User: An exposed phenylalanine, on a strand beside a helix, marks this site on phosphoglycerate mutase from Alteromonadaceae.

Target: MSIYLIRHGQTNGNRDRILQTPDTPLSNLGHQQAKQLAQAFQDISVENIICSDYIRTQQTAAPLHAIQQSSFSLQPLLRERSFGDLRGKAYADIDADIFDESYAPPNGETQHQFIERVNLVWKFVLETYKNMQGSLVVMTHGLVLRELIKQHLIVDDAMSPLSDFQNTCITQVNGTDKKTILRFCDARHLNKESTAGGAV

Starting nanobody: QLQLVESGGGLVQAGGSLRLSCTASGSAIFMGWFRQGPGKEREFVASILVAGGDTYYADSVKGRFTISRDNAKNTLYLQMNSLKSEDTAVYYCAALEGVGRPNEYDHWGKGTRVTVSS

Predicted complex (target, then binder):
């Protein structure tokens, strides 16, 4: 049994390098990725899915849920870092490095506020997992994954930065120690036509 | 508590069509249809993700059955076309609310019987 951390499928915001809103749905490619993700779990039993409440994460998790018939819940603490007033803008139109740790988006989350929220949700994930007998899927977003891995997991020099996280990539965490990464940002379930990286 | 009431079951000849309805008293993350044939386990038929309206089907019904939802009436439908004797079952409407703790489908109707004669 393991904890699987998964980034949602592609959206048009990812494709077009636009900061997403809560309502941004999956692209057609994102839906294809979600189906391929579900197929990758055909031989892996999933007891429970905890999913960010944004539409794109729900849409990504839904094919997996339909096959697994697992327990399912929404968790707002899994939401992507809020970029506040910048949501909906193209990256090319933003005159700032929004990924700089010192950047404070207007009416959004500072890095410190975001880290505190990620730490809270990781504690919730571990409490949920403690009461389980099978594997847990955590369906979330790119910056959440980066911060979870940075703050709470054992990372070696071979592991790449957030910009290498593909949509629907799978990070498998050892369910016994809850720190060791068994698979890092694995996207081998995607084929050549469905492989796509993207912005946050 | 979310309540689910099915209707529309009956006797139909193979190749025929039938439409099931399910009226819900509230909202959920997923709504769906399950069925239990004679001597068989309950099995998944189709579901809809309420946020966004995406639909999912078991392979045995894909292309023949269509799930849909009327948001204004809070009513879930299953349009069943090209019916086969294998589709004979009690059909259950189900909902996954997911409030608080993670849940499986935790609200179920009493079922409506569909019999497909050859």
């Amino acid at each position: 049994m393991s904890i699987y951390l998964i980034r949602h499928g592609q959206t048009n915001g990812n494709r077009d390098r636009i900061l997403q809103t809560p309502d941004t749905p999956l692209s057609n490619l994102g839906h294809q990725q979600a189906k391929q993700l579900a197929q990758a779990f055909q031989d892996i039993s999933v007891e429970n899915i905890i999913c960010s409440d944004y539409i794109r994460t729900q849409q990504t998790a839904a094919p997996l849920h339909a096959i697994q018939q697992s327990s399912f819940s929404l968790q707002p603490l899994l939401r992507e870092r809020s970029f506040g007033d910048l949501r909906g803008k193209a990256y090319a139109d933003i005159d700032a490095d929004i990924f700089d740790e010192s950047y404070a988006p207007p009416n959004g989350e500072t890095q410190h506020q975001f880290i505190e929220r990620v730490n809270l949700v990781w504690k919730f994930v571990l409490e949920t997992y403690k009461n389980m007998q099978g594997s847990l899927v955590v369906m979330t977003h790119g910056l959440v994954l980066r911060e979870l891995i940075k703050q709470h997991l054992i990372v070696d020099d071979a592991m790449s930065p957030l910009s290498d996280f593909q949509n629907t990539c799978i990070t498998q965490v050892n369910g016994t120690d809850k720190k060791t990464i068994l698979r890092f940002c694995d996207a081998r379930h995607l084929n050549k036509e469905s492989t796509a990286g993207g912005a946050v | 508590q979310l309540q689910l009431v099915e209707s529309g079951g009956g006797l139909v000849q193979a190749g025929g069509s039938l439409r099931l309805s399910c009226t819900a008293s509230g909202s959920a993350i997923f709504m769906g249809w399950f069925r239990q044939g004679p001597g068989k386990e309950r099995e998944f038929v189709a579901s809809i993700l309420v946020a966004g309206g995406d639909t999912y089907y078991a392979d045995s019904v894909k292309g023949r059955f269509t799930i849909s939802r009327d948001n204004a009436k809070n009513t879930l439908y299953l349009q069943m076309n090209s019916l086969k004797s294998e589709d004979t079952a009690v059909y259950y409407c189900a909902a996954l609310e997911g409030v608080g703790r993670p849940n499986e489908y935790d609200h179920w109707g009493k079922g409506t019987r569909v019999t497909v004669s050859s």

How are its mutants compared?

Advisor: Each is compared with the template, the best design so far. The structures, and every verdict on whether binding strengthens, weakens or holds, are computed rather than measured. Numbering is sequential along each chain, not by an antibody scheme.

User: What about D54Q, N103H and Y105T in the binder? D54 hydrogen-bonds to target Q59, N103 pairs backbones with target F72, and Y105 grazes target H65 and Q69.

Advisor: This mutant scores far below the template and has no reliable placement. The longer glutamine may spoil the bond to Q59, but the three effects cannot be separated.

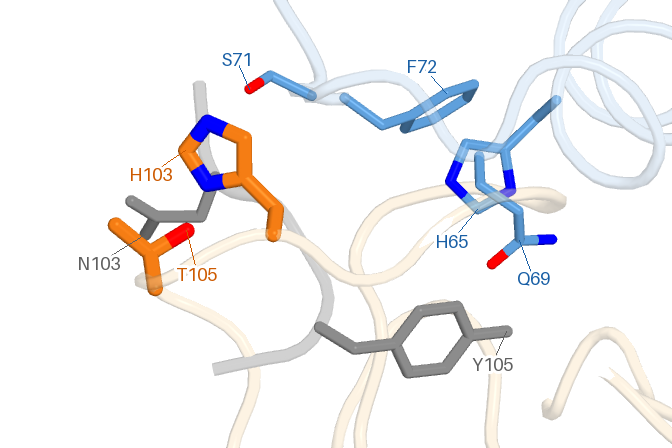
N103H and Y105T are overlaid on the template's pose, with old side chains gray, new ones orange, and target H65, Q69, S71 and F72 blue. Throughout, dashed lines are the polar contacts of just the one model drawn; only those that persist from model to model count as bonds in the text.

User: And F30V, L96Y and N103M? All three original residues contact target F72, and F30 also rests against target A62 and H65.

Advisor: It scores far below, with no dependable pose. Shrinking F30 while enlarging L96 could upset the hydrophobic fit around F72.

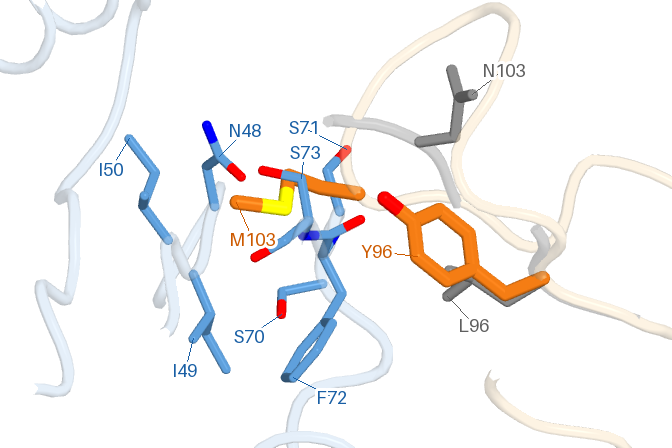
N103M and L96Y are overlaid on the template's pose near target N48, S71, F72 and S73.

User: How about I29L, N103L and E104Y? I29 lies against target F72 and L74, N103 has its backbone bond, and E104 brushes target Q69, S70 and S71.

Advisor: The combination scores far below the template. Its position is uncertain, so no contacts point to a culprit.

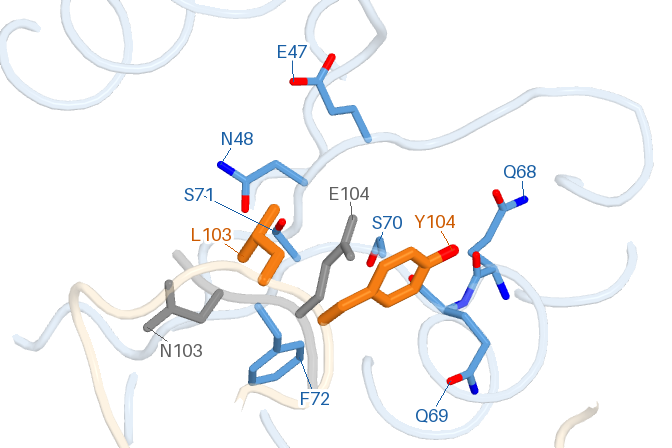
N103L and E104Y are overlaid on the template's pose beside target Q69 through F72.

User: What if I29W alone replaces that isoleucine on target F72 and L74?

Advisor: It scores far below, without a convincing pose. Tryptophan is probably the wrong shape for this patch, despite being hydrophobic.

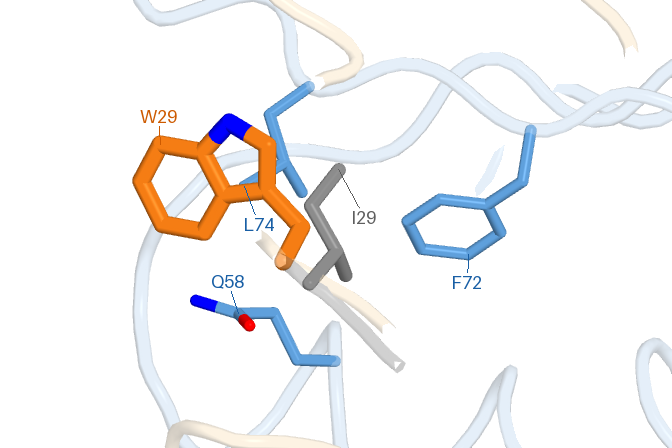
I29W is shown with target Q58, F72 and L74.

User: And Y56F? The tyrosine lies on A62, P63 and A66 of the target's helix.

Advisor: This scores above the template and replaces it. Phenylalanine keeps the same contacts. Those partners are nonpolar, so the ring likely does the work, and dropping the hydroxyl may make it easier to bury.

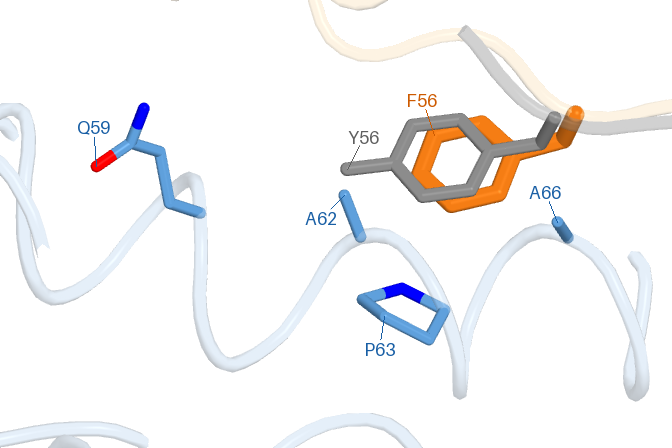
Y56F is shown with target Q59, A62, P63 and A66.

User: What does R101L do? The arginine only skims target S73.

Advisor: The mutant scores far below, with no settled placement. So faint a contact does not explain that; arginine may instead support the binder's loop.

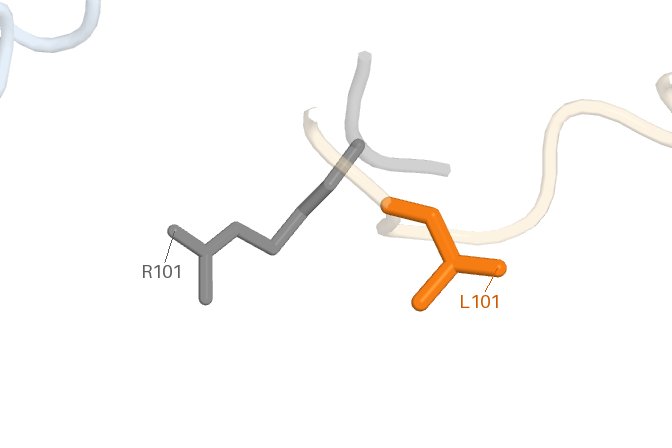
R101L is overlaid on the template's pose, with no target residue near enough to draw.

User: What about I29V, G98I and P102L? I29 meets target F72 and L74, G98 grazes target F72 through L74, and P102 rests on target N48 and S73.

Advisor: Together they score far below and yield no trustworthy pose. Valine may underfill the patch, or isoleucine distort the loop, but neither is isolated.

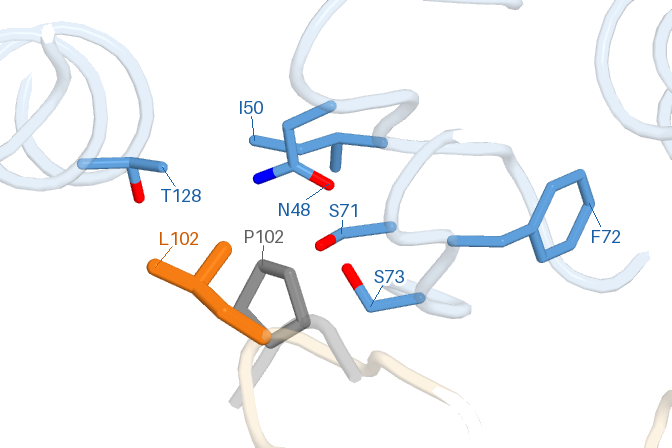
P102L is shown with target N48, I50, S73 and T128.

User: And L96W, where leucine sits against target F72?

Advisor: That scores far below the template, with no clear way to dock. The space beside F72 plausibly cannot take a large, rigid ring.

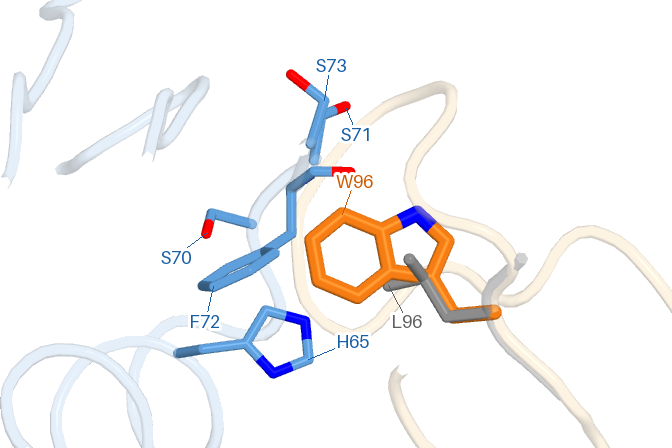
L96W is overlaid on the template's pose near target H65, S71 and F72.

User: How does I29Y fare, at the contact with target F72 and L74?

Advisor: It scores far below and cannot be placed reliably. Together with I29W, this suggests a preference for a compact aliphatic side chain.

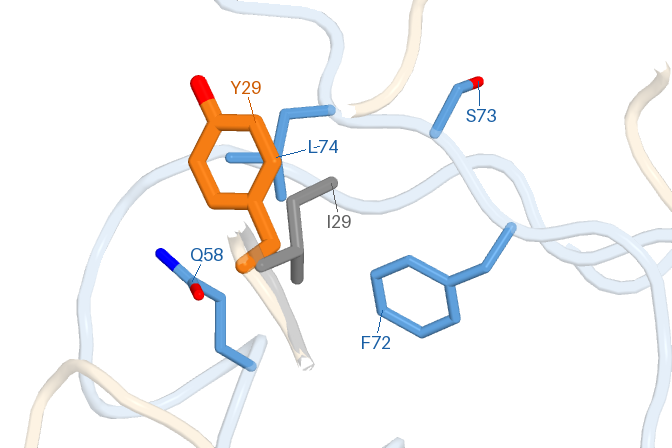
I29Y is overlaid on the template's pose near target Q58, F72 and L74.

User: What about E104S? In the current template, the glutamate leans on target S71.

Advisor: It scores above, so E104S joins Y56F in the template. Serine forms a backbone hydrogen bond with S71, and binder P102 gains contact with target T128. A small, uncharged residue may let the loop settle against the strand.

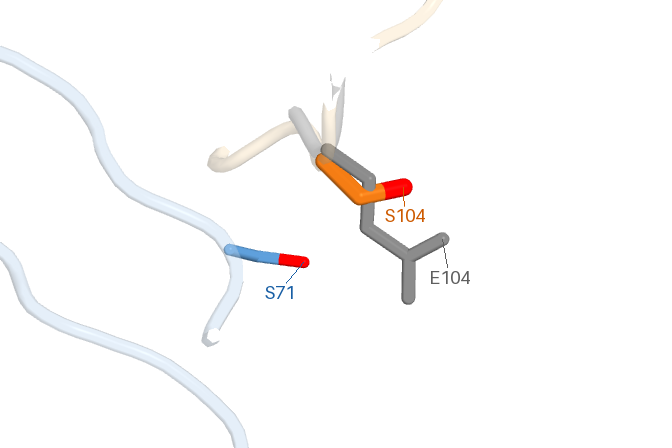
E104S is shown with target S71.

User: And G98L? The glycine lightly touches target F72, S73 and L74.

Advisor: This mutant scores below the template. Leucine finds no lasting partner, binder P102 leaves target N48 and T128, and binder S104 loses its hydrogen bond. The added bulk seems to displace the loop.

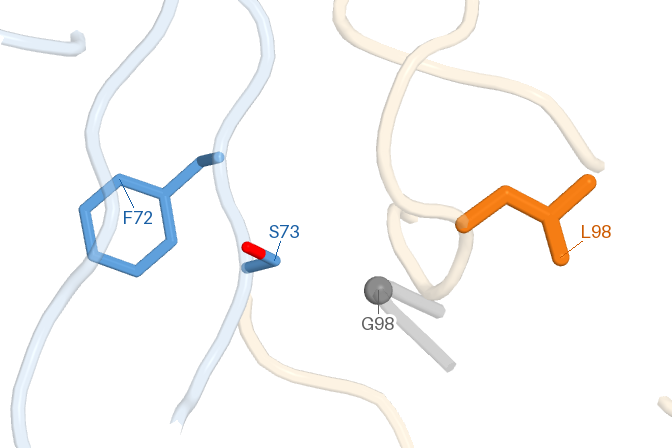
G98L is shown with target F72 and S73.

User: What does G98P do at that same light contact?

Advisor: It also scores below. Proline just reaches target L74, while binder P102 and S104 gain hydrogen bonds to target S71 and S70, respectively. However, P102 leaves target N48 and T128, and binder N103 loses its pairing with target F72. The loop may need glycine's flexibility.

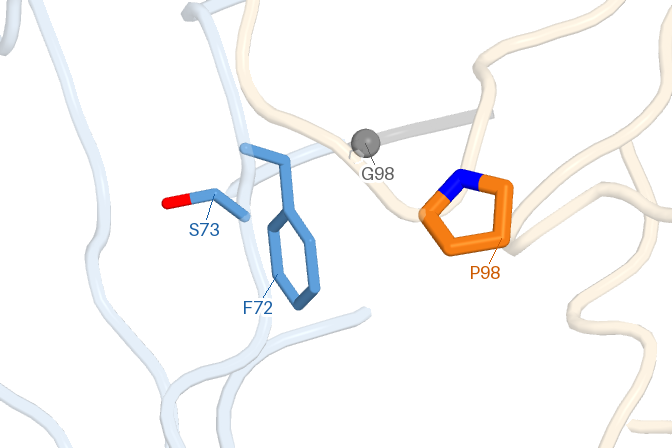
G98P is shown with target F72 and S73.

User: How about G100S, P102R and N103R? G100 skims target S73, P102 nestles among target N48, I50, S71, S73 and T128, and N103 pairs backbones with target F72.

Advisor: The mutant scores above the template, and all three changes carry forward. S100 has no stable contact, and both arginines merely brush target S71. Binder L96 gains target H65, while binder S104 trades its hydrogen bond for contact with target Q69. Closer seating against the helix may compensate for the lost contacts, but no single change earns the credit.

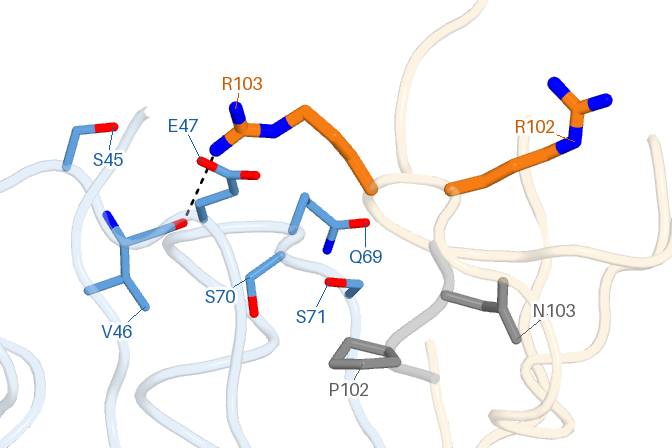
P102R and N103R appear near target E47, Q69 and S71, with the old binder overlaid on the new pose.

User: And L49W, L96F and R101L? L49 rests on target Q58, Q59 and A62, L96 on target H65 and F72, and R101 now grazes target S71.

Advisor: This scores far below, lacking a reliable pose. The larger rings may crowd the interface, though R101L, damaging alone in an earlier template, could suffice.

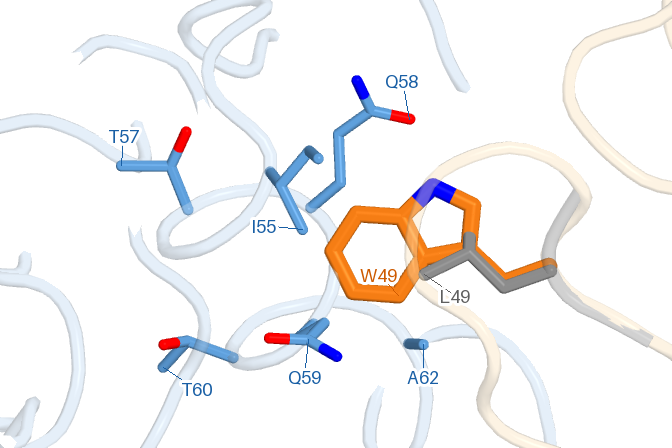
L49W is overlaid on the template's pose near target I55, Q58, Q59 and A62.

User: What about G98L, R103N and S104E? G98 skims target F72 and S73, R103 brushes target S71, and S104 lies against target Q69.

Advisor: It scores far below the template. N103 regains its backbone bond with F72, E104 meets S71, and L98 grazes target L74. But the binder shifts: its D54 loses hydrogen bonds to target H31 and Q59, and its L96 leaves target H65. The restored strand contacts apparently cannot offset these losses.

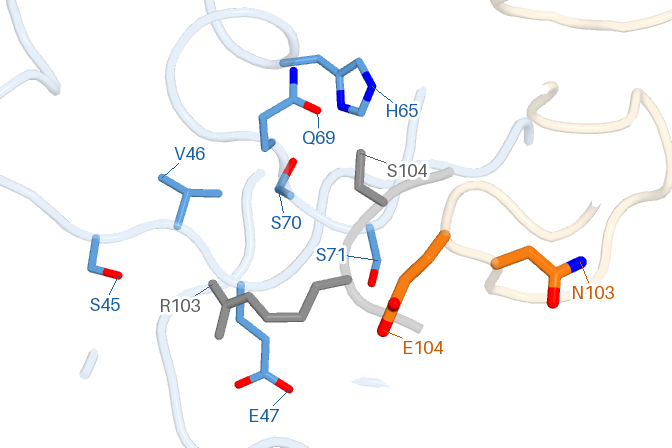
S104E and R103N are shown with target E47, H65, Q69 and S71.

User: And R103S, given arginine's faint contact with target S71?

Advisor: It scores about level with the template, which stays. Serine touches S71 just as lightly, suggesting that arginine's charge and length matter little here.

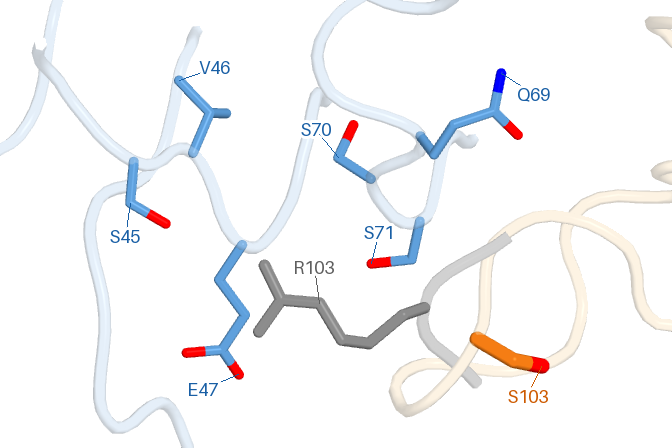
R103S is shown with target E47, Q69, S70 and S71.

User: Which design is best overall?

Advisor: The one carrying Y56F, G100S, P102R, N103R and E104S. It scores far above the start, and its interface is predicted with confidence.

Its sequence: QLQLVESGGGLVQAGGSLRLSCTASGSAIFMGWFRQGPGKEREFVASILVAGGDTFYADSVKGRFTISRDNAKNTLYLQMNSLKSEDTAVYYCAALEGVSRRRSYDHWGKGTRVTVSS

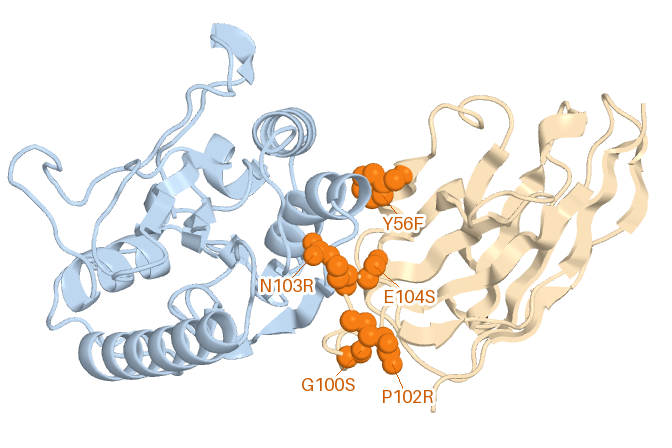
The whole complex shows the target in pale blue, the binder in pale orange, and side chains that differ from the start as orange spheres.

User: What does this target want from a binder?

Advisor: The predictions favor a hydrophobic collar around target F72, formed by binder I29, F30 and L96. Along the target's helix, they favor binder L49 against Q58, Q59 and A62, and a plain phenyl ring at binder 56 over A62, P63 and A66. Binder D54 supplies hydrogen bonds to target H31 and Q59, and binder Y105 rests on target H65. The roles of F30, L49, D54 and Y105 are inferred mainly from contacts, since none changes alone.

In the binder's loop, the predictions favor glycine at 98, arginine over leucine at 101, and serine over glutamate at 104, while 103 accepts arginine or serine. They disfavor aromatic rings at 29, tryptophan at 96, and gaining strand contacts at the expense of those on the helices.